# Substitutions in an antibody Fv modelled against a molybdopterin synthase sulfur carrier subunit

The starting design is an antibody Fv whose heavy chain (HC) and light chain (LC) sit against the sulfur carrier subunit of a bacterial molybdopterin synthase. All structures and outcomes here are computed predictions, and none comes from an assay.

Target sequence: MNAKVRVLFFGRLKDVTGLEEIYISDVKDVESLKKLLFVKFPKLSQEKFSVAINYEIIFGNENLKDNDEIALIPPVSGG

Starting design: VH: EVQLQQSGAELVRPGALVKLSCKASGFSITDSPIHWVKQRPEQGLEWIGWIDLEDDETIYDPRFRGKASITADTSSNTAYLQLSSLTSEDAAVYYCATTYFEEEVLRDYWGQGTTLTVSA VL: DIQMTQSPSSLFASLGGKVTITCKASQDVDLELAWFQHKPGKGPRLLIHYPRIRLPGIPSRFSGSGSGRDYSFSISNLEPEDIATYYCLQENKVWTFGGGTKLEIK

A model of the two together, with the target as the first chain:
């Protein structure tokens, strides 16, 4: 049930986290992943973004599988 | 539901000034930048500029500085594109556009376009 | 300012076939690149964002790739409704459209 995933930060989220990517182990779903990321990067909780699993935007909560690539996608750059 | 409603077609004389409007509904123009885009049949799409009310910033493509002025009125939730010293090169369809998060999903929204005709 | 060179300017292709369109930026745009579809009588429609990420409802036969200055966009299994003009757009602080690619299907 636990997955190891690669999280990708785009645009301003790279500045917010200081990273282009991070590997996260032992997560089951997108909501659990977000909570872990907000603990690790508190300022990320103040950002707007969409979530894509393997480069396809998702709605709501979905289960994660090993080796999923999870992209956090901010608003279009412009400010 | 997010919508951008643009003002109607304009017929203007060379040398005149026109102000086009783009009224937003379903979101506040303070939450997302409003872009203006020019479309001529032979030239494709050209970005004019955008206004970002959250950061109080307006940016123009260099080709439109001195030609275009982008403003907004938060009380009417409306963005404006003013074009001055009109010539036949300004005759085009003008779009306003934004990208907006609806239920945590990024989507693009475009107005229906405003046709500007410049006649002698 | 950033220039976007899109090629080819036009394409003729067969139903069920595959086409590829490229955009080259004059400088690194840090994955801030999108692909739009524009059909006559309609406003543009965003298909792909951050070169690889499809917007909701966009079929998987549309795909994108690239990084830095070099980006590509492909449509496989071409259908009649794919007849349109396609644009790349760089979004790094300002917008710059590519010149467009008119797709005809025969």
């Amino acid at each position: 049930m636990n997955a190891k995933v690669r999280v990708l930060f785009f645009g301003r989220l790279k500045d917010v986290t200081g990273l282009e990517e991070i590997y996260i182990s032992d997560v089951k779903d997108v909501e659990s992943l977000k909570k872990l990321l907000f603990v690790k990067f508190p300022k990320l909780s103040q950002e707007k973004f969409s979530v894509a699993i393997n480069y396809e935007i998702i709605f709501g909560n979905e289960n994660l599988k090993d080796n999923d690539e999870i992209a956090l996608i901010p608003p279009v750059s412009g400010g | 539901e997010v919508q951008l409603q643009q003002s109607g077609a304009e017929l203007v004389r060379p040398g005149a000034l026109v102000k086009l409007s783009c009224k937003a509904s379903g979101f506040s123009i303070t939450d997302s930048p409003i872009h203006w885009v020019k479309q001529r049949p032979e030239q494709g799409l050209e970005w004019i500029g955008w206004i970002d009310l959250e950061d109080d910033e307006t940016i123009y493509d260099p080709r439109f500085r001195g030609k275009a002025s982008i403003t907004a009125d938060t009380s009417s939730n409306t963005a404006y594109l003013q074009l001055s010293s009109l010539t036949s090169e300004d005759a085009a369809v003008y779009y306003c556009a934004t990208t907006y998060f609806e239920e945590e999903v990024l989507r693009d929204y475009w107005g229906q376009g405003t046709t500007l005709t410049v006649s002698a | 300012d950033i220039q976007m060179t899109q090629s080819p300017s036009s394409l003729f292709a067969s139903l069920g076939g595959k086409v590829t369109i490229t955009c080259k930026a004059s400088q690194d745009v840090d994955l801030e690149l999108a692909w739009f579809q524009h059909k006559p009588g309609k406003g543009p429609r965003l298909l792909i964002h951050y070169p690889r990420i499809r917007l909701p409802g966009i079929p998987s036969r549309f795909s994108g790739s690239g990084s830095g200055r070099d980006y590509s966009f492909s449509i496989s299994n071409l259908e009649p409704e794919d007849i349109a003009t396609y644009y790349c757009l760089q979004e790094n602080k300002v917008w710059t459209f590519g010149g467009g690619t008119k797709l005809e299907i025969k």

Numbering is sequential along each chain, and residues without an HC or LC label belong to the target. The third HC loop lies along Lys48 to Ser50 and reaches Pro74 and Pro75. The second LC loop covers Phe10, Ile73 and the stretch from Tyr55 to Phe59. Acidic binder side chains pair with Lys14, Lys34, and HC Trp50 meets the tail at Gly78.

## Step 1: aspartate at LC 50

Aspartate in place of LC Tyr50 is computed to be strongly unfavorable. The tyrosine rests on Phe10, Ile73 and Pro74, whereas the variant cannot be placed reliably on the target. A short, charged side chain probably makes a poor cover for this nonpolar patch.

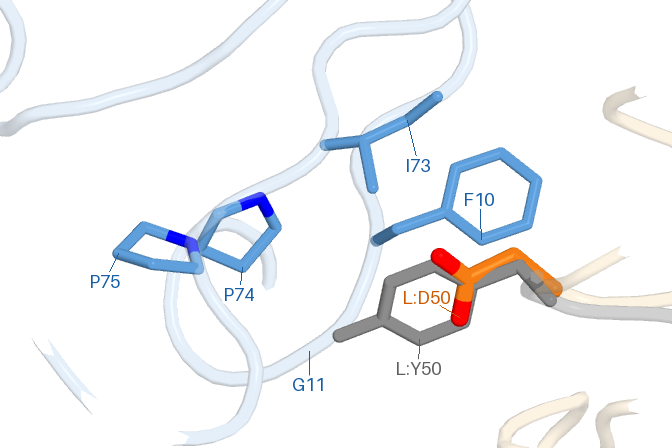
Aspartate in place of LC Tyr50 near Phe10, Ile73 and Pro74, with the old side chain gray, the new one orange and target residues blue. Dashes in these pictures mark polar contacts in a single prediction; some don't hold up in repeat predictions, and the text doesn't count them.

## Step 2: tyrosine at HC 101, leucine at LC 30

Tyrosine in place of HC Phe101, with leucine in place of LC Asp30, is far inferior by the score. The phenylalanine lies against Lys48, Phe49, Ser50, Pro74 and Pro75, and the aspartate forms a salt bridge with Lys14. No dependable binding mode emerges for the variant. Either a crowded hydroxyl or the missing charge could be responsible.

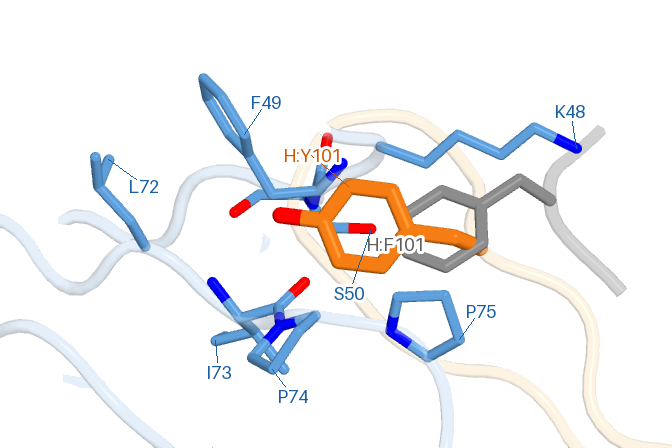
Tyrosine in place of HC Phe101, laid onto the earlier design's pose, near Lys48 to Ser50, Pro74 and Pro75.

## Step 3: asparagine at LC 49, lysine at LC 52, tyrosine at LC 55

Asparagine in place of LC His49, lysine in place of LC Arg52 and tyrosine in place of LC Leu55 are together computed to be neutral. Framework position LC 49 largely withdraws from Val76, the lysine keeps the arginine's contact with Tyr55, and the new tyrosine settles on Ile57, which the leucine only grazes. These changes may offset one another, and none is kept.

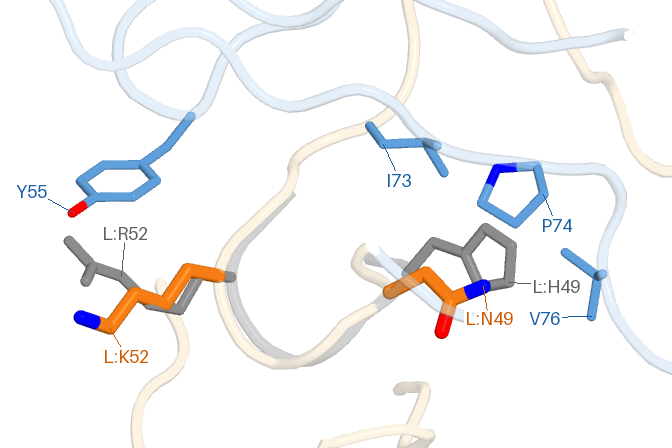
Lysine in place of LC Arg52 and asparagine in place of LC His49, with Tyr55, Ile73, Pro74 and Val76.

## Step 4: aspartate at HC 104, isoleucine at LC 52

The score is essentially unchanged by aspartate in place of HC Glu104 with isoleucine in place of LC Arg52. The shorter acid loses the salt bridge to Lys34 but retains the backbone hydrogen bond to Ser50. The isoleucine adds Phe10 to the existing Tyr55 contact, and LC Tyr50 now touches Gly11. The starting design remains the best so far.

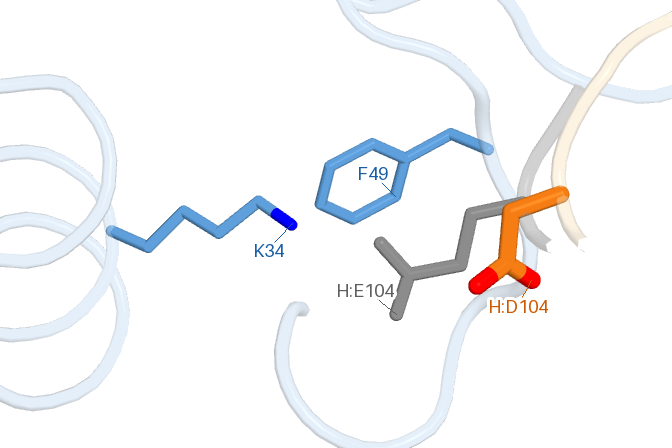
Aspartate in place of HC Glu104, with Lys34 and Phe49.

## Step 5: valine at HC 99, lysine at LC 50, isoleucine at LC 52

Combining valine in place of HC Thr99, lysine in place of LC Tyr50 and isoleucine in place of LC Arg52 is computed to be highly unfavorable. The original residues brush Val76, cover the Phe10 patch and touch Tyr55, respectively, but the variant's position is uncertain. Given steps 1 and 4, losing the tyrosine is the likeliest cause.

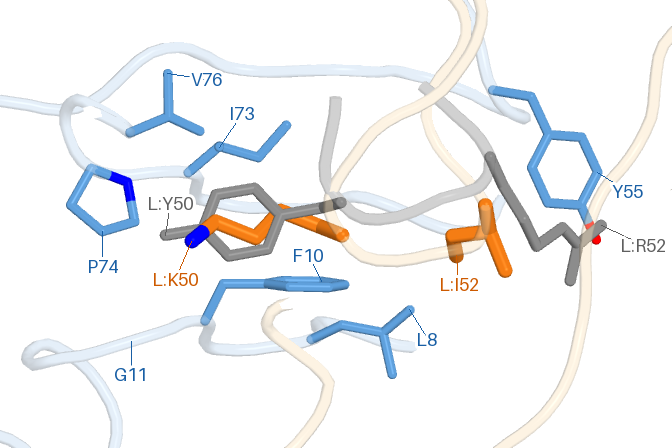
Lysine in place of LC Tyr50 and isoleucine in place of LC Arg52, near Phe10, Tyr55, Ile73 and Pro74.

## Step 6: glycine at LC 50

With glycine in place of LC Tyr50, the design is much inferior by the score and again has no trustworthy placement. Glycine adds no charge, so removing the ring from Phe10, Ile73 and Pro74 seems sufficient explanation, although added backbone flexibility may contribute.

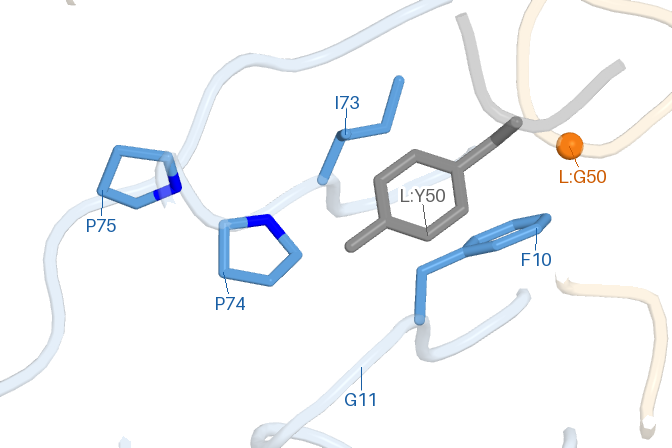
Glycine in place of LC Tyr50, near Phe10, Ile73 and Pro74.

## Step 7: threonine at HC 52

Threonine in place of HC Asp52 makes no appreciable difference to the score. Neither residue contacts the target consistently, and the substitution is not retained.

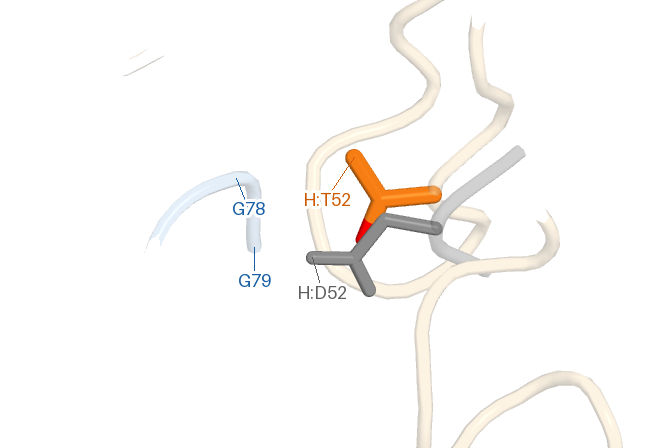
Threonine in place of HC Asp52, with Gly78 and Gly79.

## Step 8: aspartate at HC 104, leucine at LC 91

Aspartate in place of HC Glu104, now with leucine in place of LC Glu91, is computed to be favorable. The aspartate again keeps the Ser50 hydrogen bond and gives up Lys34. Both LC 91 residues lie against Val76, but leucine offers it a nonpolar partner without a charge to bury. That plausibly explains the gain, though neither substitution is tested alone. Both enter the best design so far.

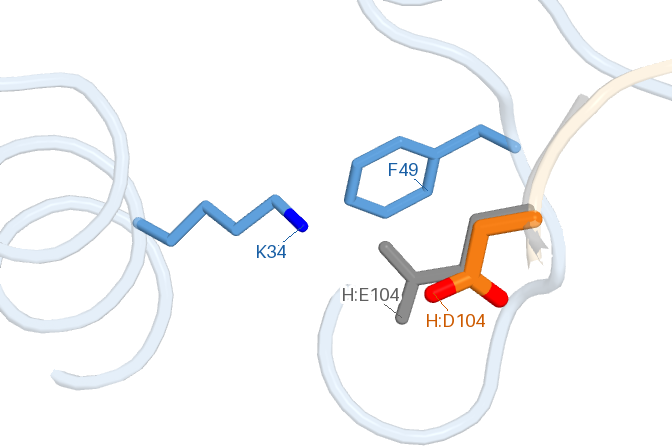
Aspartate in place of HC Glu104, shown beside Lys34 and Phe49.

## Step 9: glutamate at HC 99, valine at HC 101, serine at LC 95

Glutamate in place of HC Thr99, valine in place of HC Phe101 and serine in place of LC Trp95 give a design far superior by the score. Where the threonine meets only Val76, the glutamate also reaches Pro75 and hydrogen bonds to the Val76 backbone. The smaller valine preserves contact with Lys48, Phe49 and Pro75, while the serine gives up a marginal touch on Ser77.

Elsewhere, HC Asp104 gains the Lys34 salt bridge, HC Leu106 meets Ile73, and HC Trp50 meets Ser77. The loop may seat more closely, but credit cannot be divided among the substitutions. All three are carried forward.

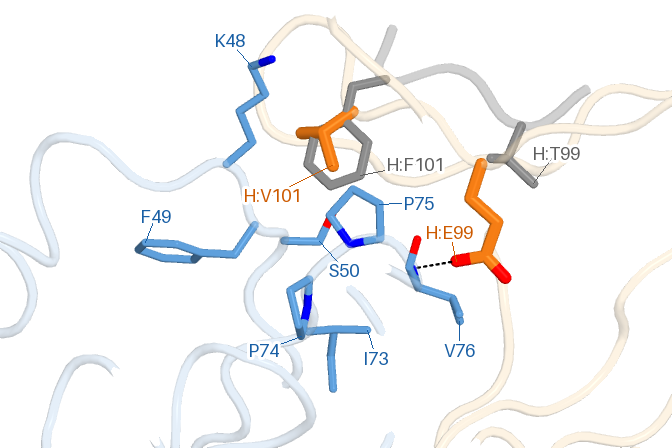
Valine in place of HC Phe101 and glutamate in place of HC Thr99, with Lys48, Phe49, Pro75 and Val76.

## Step 10: leucine at HC 33, phenylalanine at LC 32, glutamate at LC 56

Leucine in place of HC Pro33, phenylalanine in place of LC Glu32 and glutamate in place of LC Pro56 score about level with the best design so far. The leucine extends proline's Ser77 contact to Val76 and Gly78. The phenylalanine rests on Gly11, sacrificing a hydrogen bond to its backbone and a salt bridge to Lys14. LC 56 leaves Phe59 and scarcely reaches Ile57. Neighboring contacts also shift both ways, suggesting an even trade, and the set is dropped.

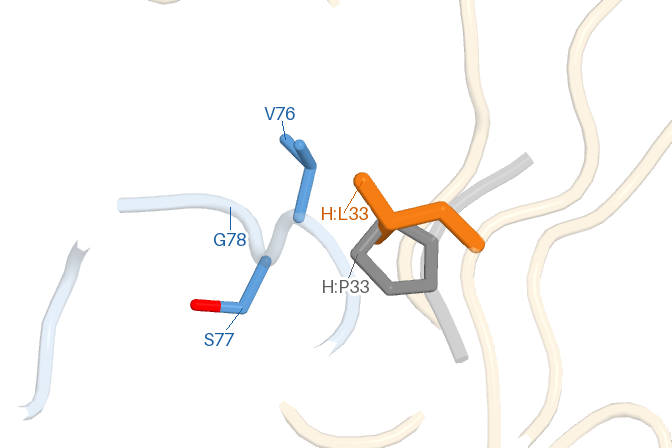
Leucine in place of HC Pro33, with Val76, Ser77 and Gly78.

## Step 11: glutamate at HC 106

Glutamate in place of HC Leu106 is computed to be very unfavorable. The leucine lies on Ile73, Pro74 and Pro75, and its position makes a backbone hydrogen bond to Ser50. The glutamate keeps only Pro75 and turns toward Val76, bonding to its backbone. HC Glu99 loses that same bond, and HC Val101 leaves Lys48. The new acid apparently competes with the existing one while uncovering nonpolar surface.

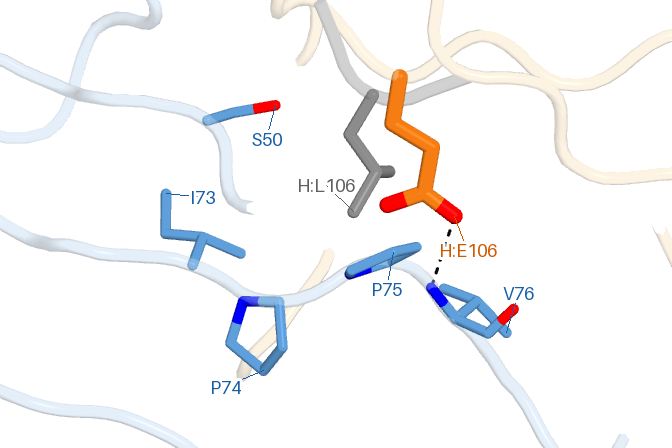
Glutamate in place of HC Leu106, with Ser50 and Ile73 to Val76.

## Step 12: isoleucine at HC 102, aspartate at HC 103

Isoleucine in place of HC Glu102, with aspartate in place of HC Glu103, is computed to have little effect. Although they belong to the main HC binding loop, neither position engages the target steadily before or after. The glutamates stay.

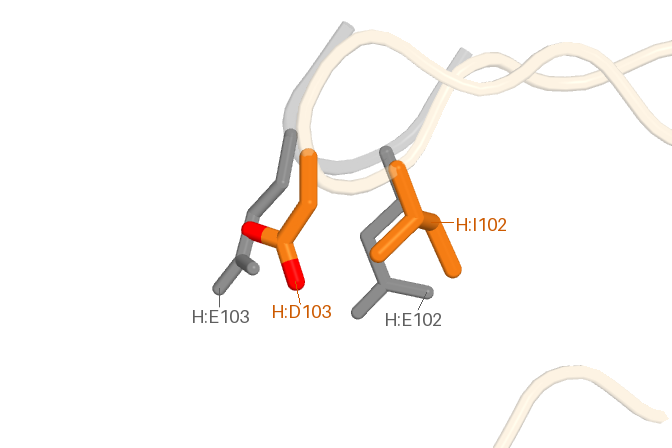
Isoleucine in place of HC Glu102 and aspartate in place of HC Glu103, with no target residue close enough to draw.

## Step 13: alanine at LC 51

Alanine in place of LC Pro51 is superior by the score. Neither residue has a lasting target contact, but neighboring LC Tyr50 gains a hydrogen bond to the Pro74 backbone, while LC Arg52 loses one to Tyr55. Relieving proline's backbone constraint may let the tyrosine settle better. The alanine joins the best design so far.

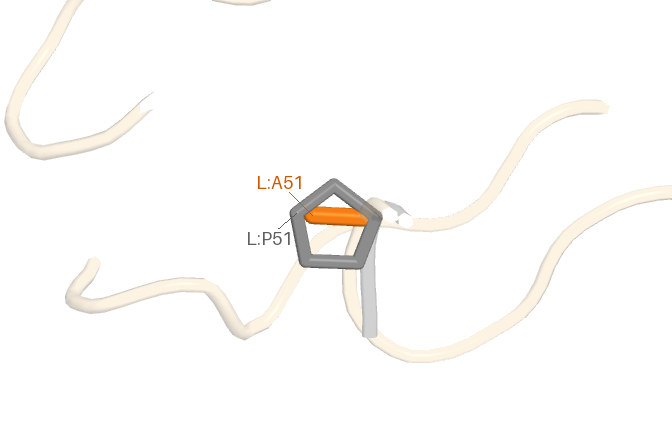
Alanine in place of LC Pro51, with no target residue within drawing range.

## Step 14: glutamate at LC 30, phenylalanine at LC 31, proline at LC 55

Glutamate in place of LC Asp30, phenylalanine in place of LC Leu31 and proline in place of LC Leu55 are computed to be markedly unfavorable. Either acid pairs with Lys14 and lies near the like-charged Glu20. The phenylalanine loses most of leucine's contact with Phe10, and LC 55 still only skims Ile57. LC Arg52 and LC Arg54 even gain hydrogen bonds, so the contacts do not fully explain so large a loss.

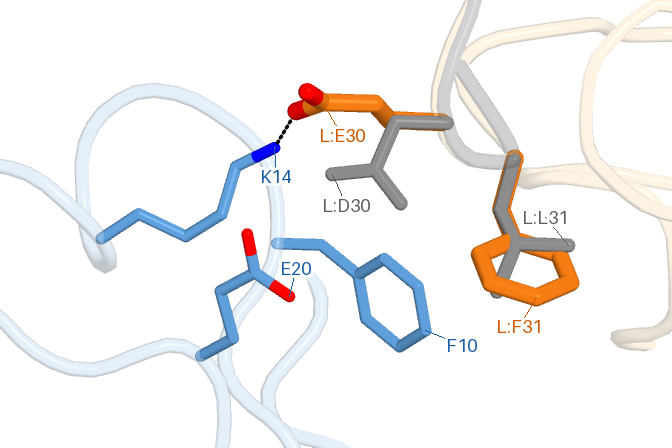
Glutamate in place of LC Asp30 and phenylalanine in place of LC Leu31, with Phe10, Lys14 and Glu20.

## Step 15: tyrosine at LC 91

Tyrosine in place of LC Leu91 is inferior by the score. Both touch Val76, and some nearby packing increases. However, LC Glu32 loses its bonds to Gly11 and Lys14, and LC Tyr50 loses its hydrogen bond to Pro74. The bulkier ring probably displaces these neighbors, so the leucine stays.

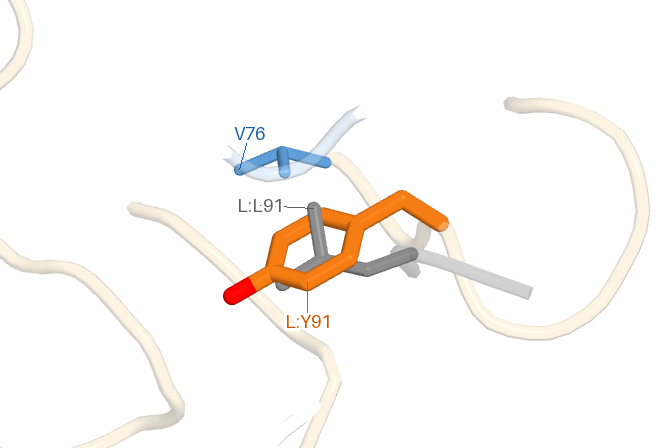
Tyrosine in place of LC Leu91, with Val76.

## The final design and what the target wants

The best design overall comes from step 13 and carries HC Glu99, Val101 and Asp104 with LC Ala51, Leu91 and Ser95. It is far superior to the start by the score, and its interface is predicted with confidence.

Final design: VH: EVQLQQSGAELVRPGALVKLSCKASGFSITDSPIHWVKQRPEQGLEWIGWIDLEDDETIYDPRFRGKASITADTSSNTAYLQLSSLTSEDAAVYYCATEYVEEDVLRDYWGQGTTLTVSA VL: DIQMTQSPSSLFASLGGKVTITCKASQDVDLELAWFQHKPGKGPRLLIHYARIRLPGIPSRFSGSGSGRDYSFSISNLEPEDIATYYCLQLNKVSTFGGGTKLEIK

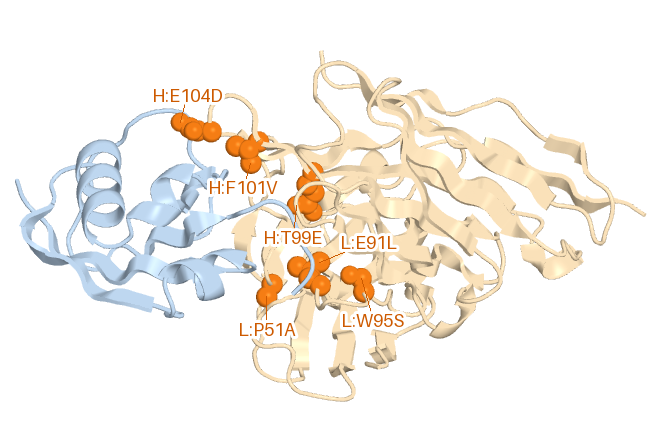
The final complex, with the target pale blue, the binder pale orange and side chains that differ from the start as orange spheres.

The predictions favor nonpolar cover for Phe10 and Ile73 to Val76: tyrosine at LC 50, leucine at HC 106, and leucine rather than a bulky ring at LC 91. Alanine is preferred to proline at LC 51. Glutamate at HC 99, bonded to the Val76 backbone, and compact valine at HC 101 are favored as part of a combination.

Around this core, the model places LC Leu31 on Phe10, LC Ile53 and LC Pro56 on the Ile57 surface, and LC Arg54 against Tyr55 and Glu56. Acids meet the basic rim, with LC Asp30 and LC Glu32 at Lys14, HC Asp55 at Arg12 and HC Asp104 at Lys34, although their individual worth is untested. The clearest changes to avoid, by these predictions, are removing the LC Tyr50 ring and putting an acid at HC 106.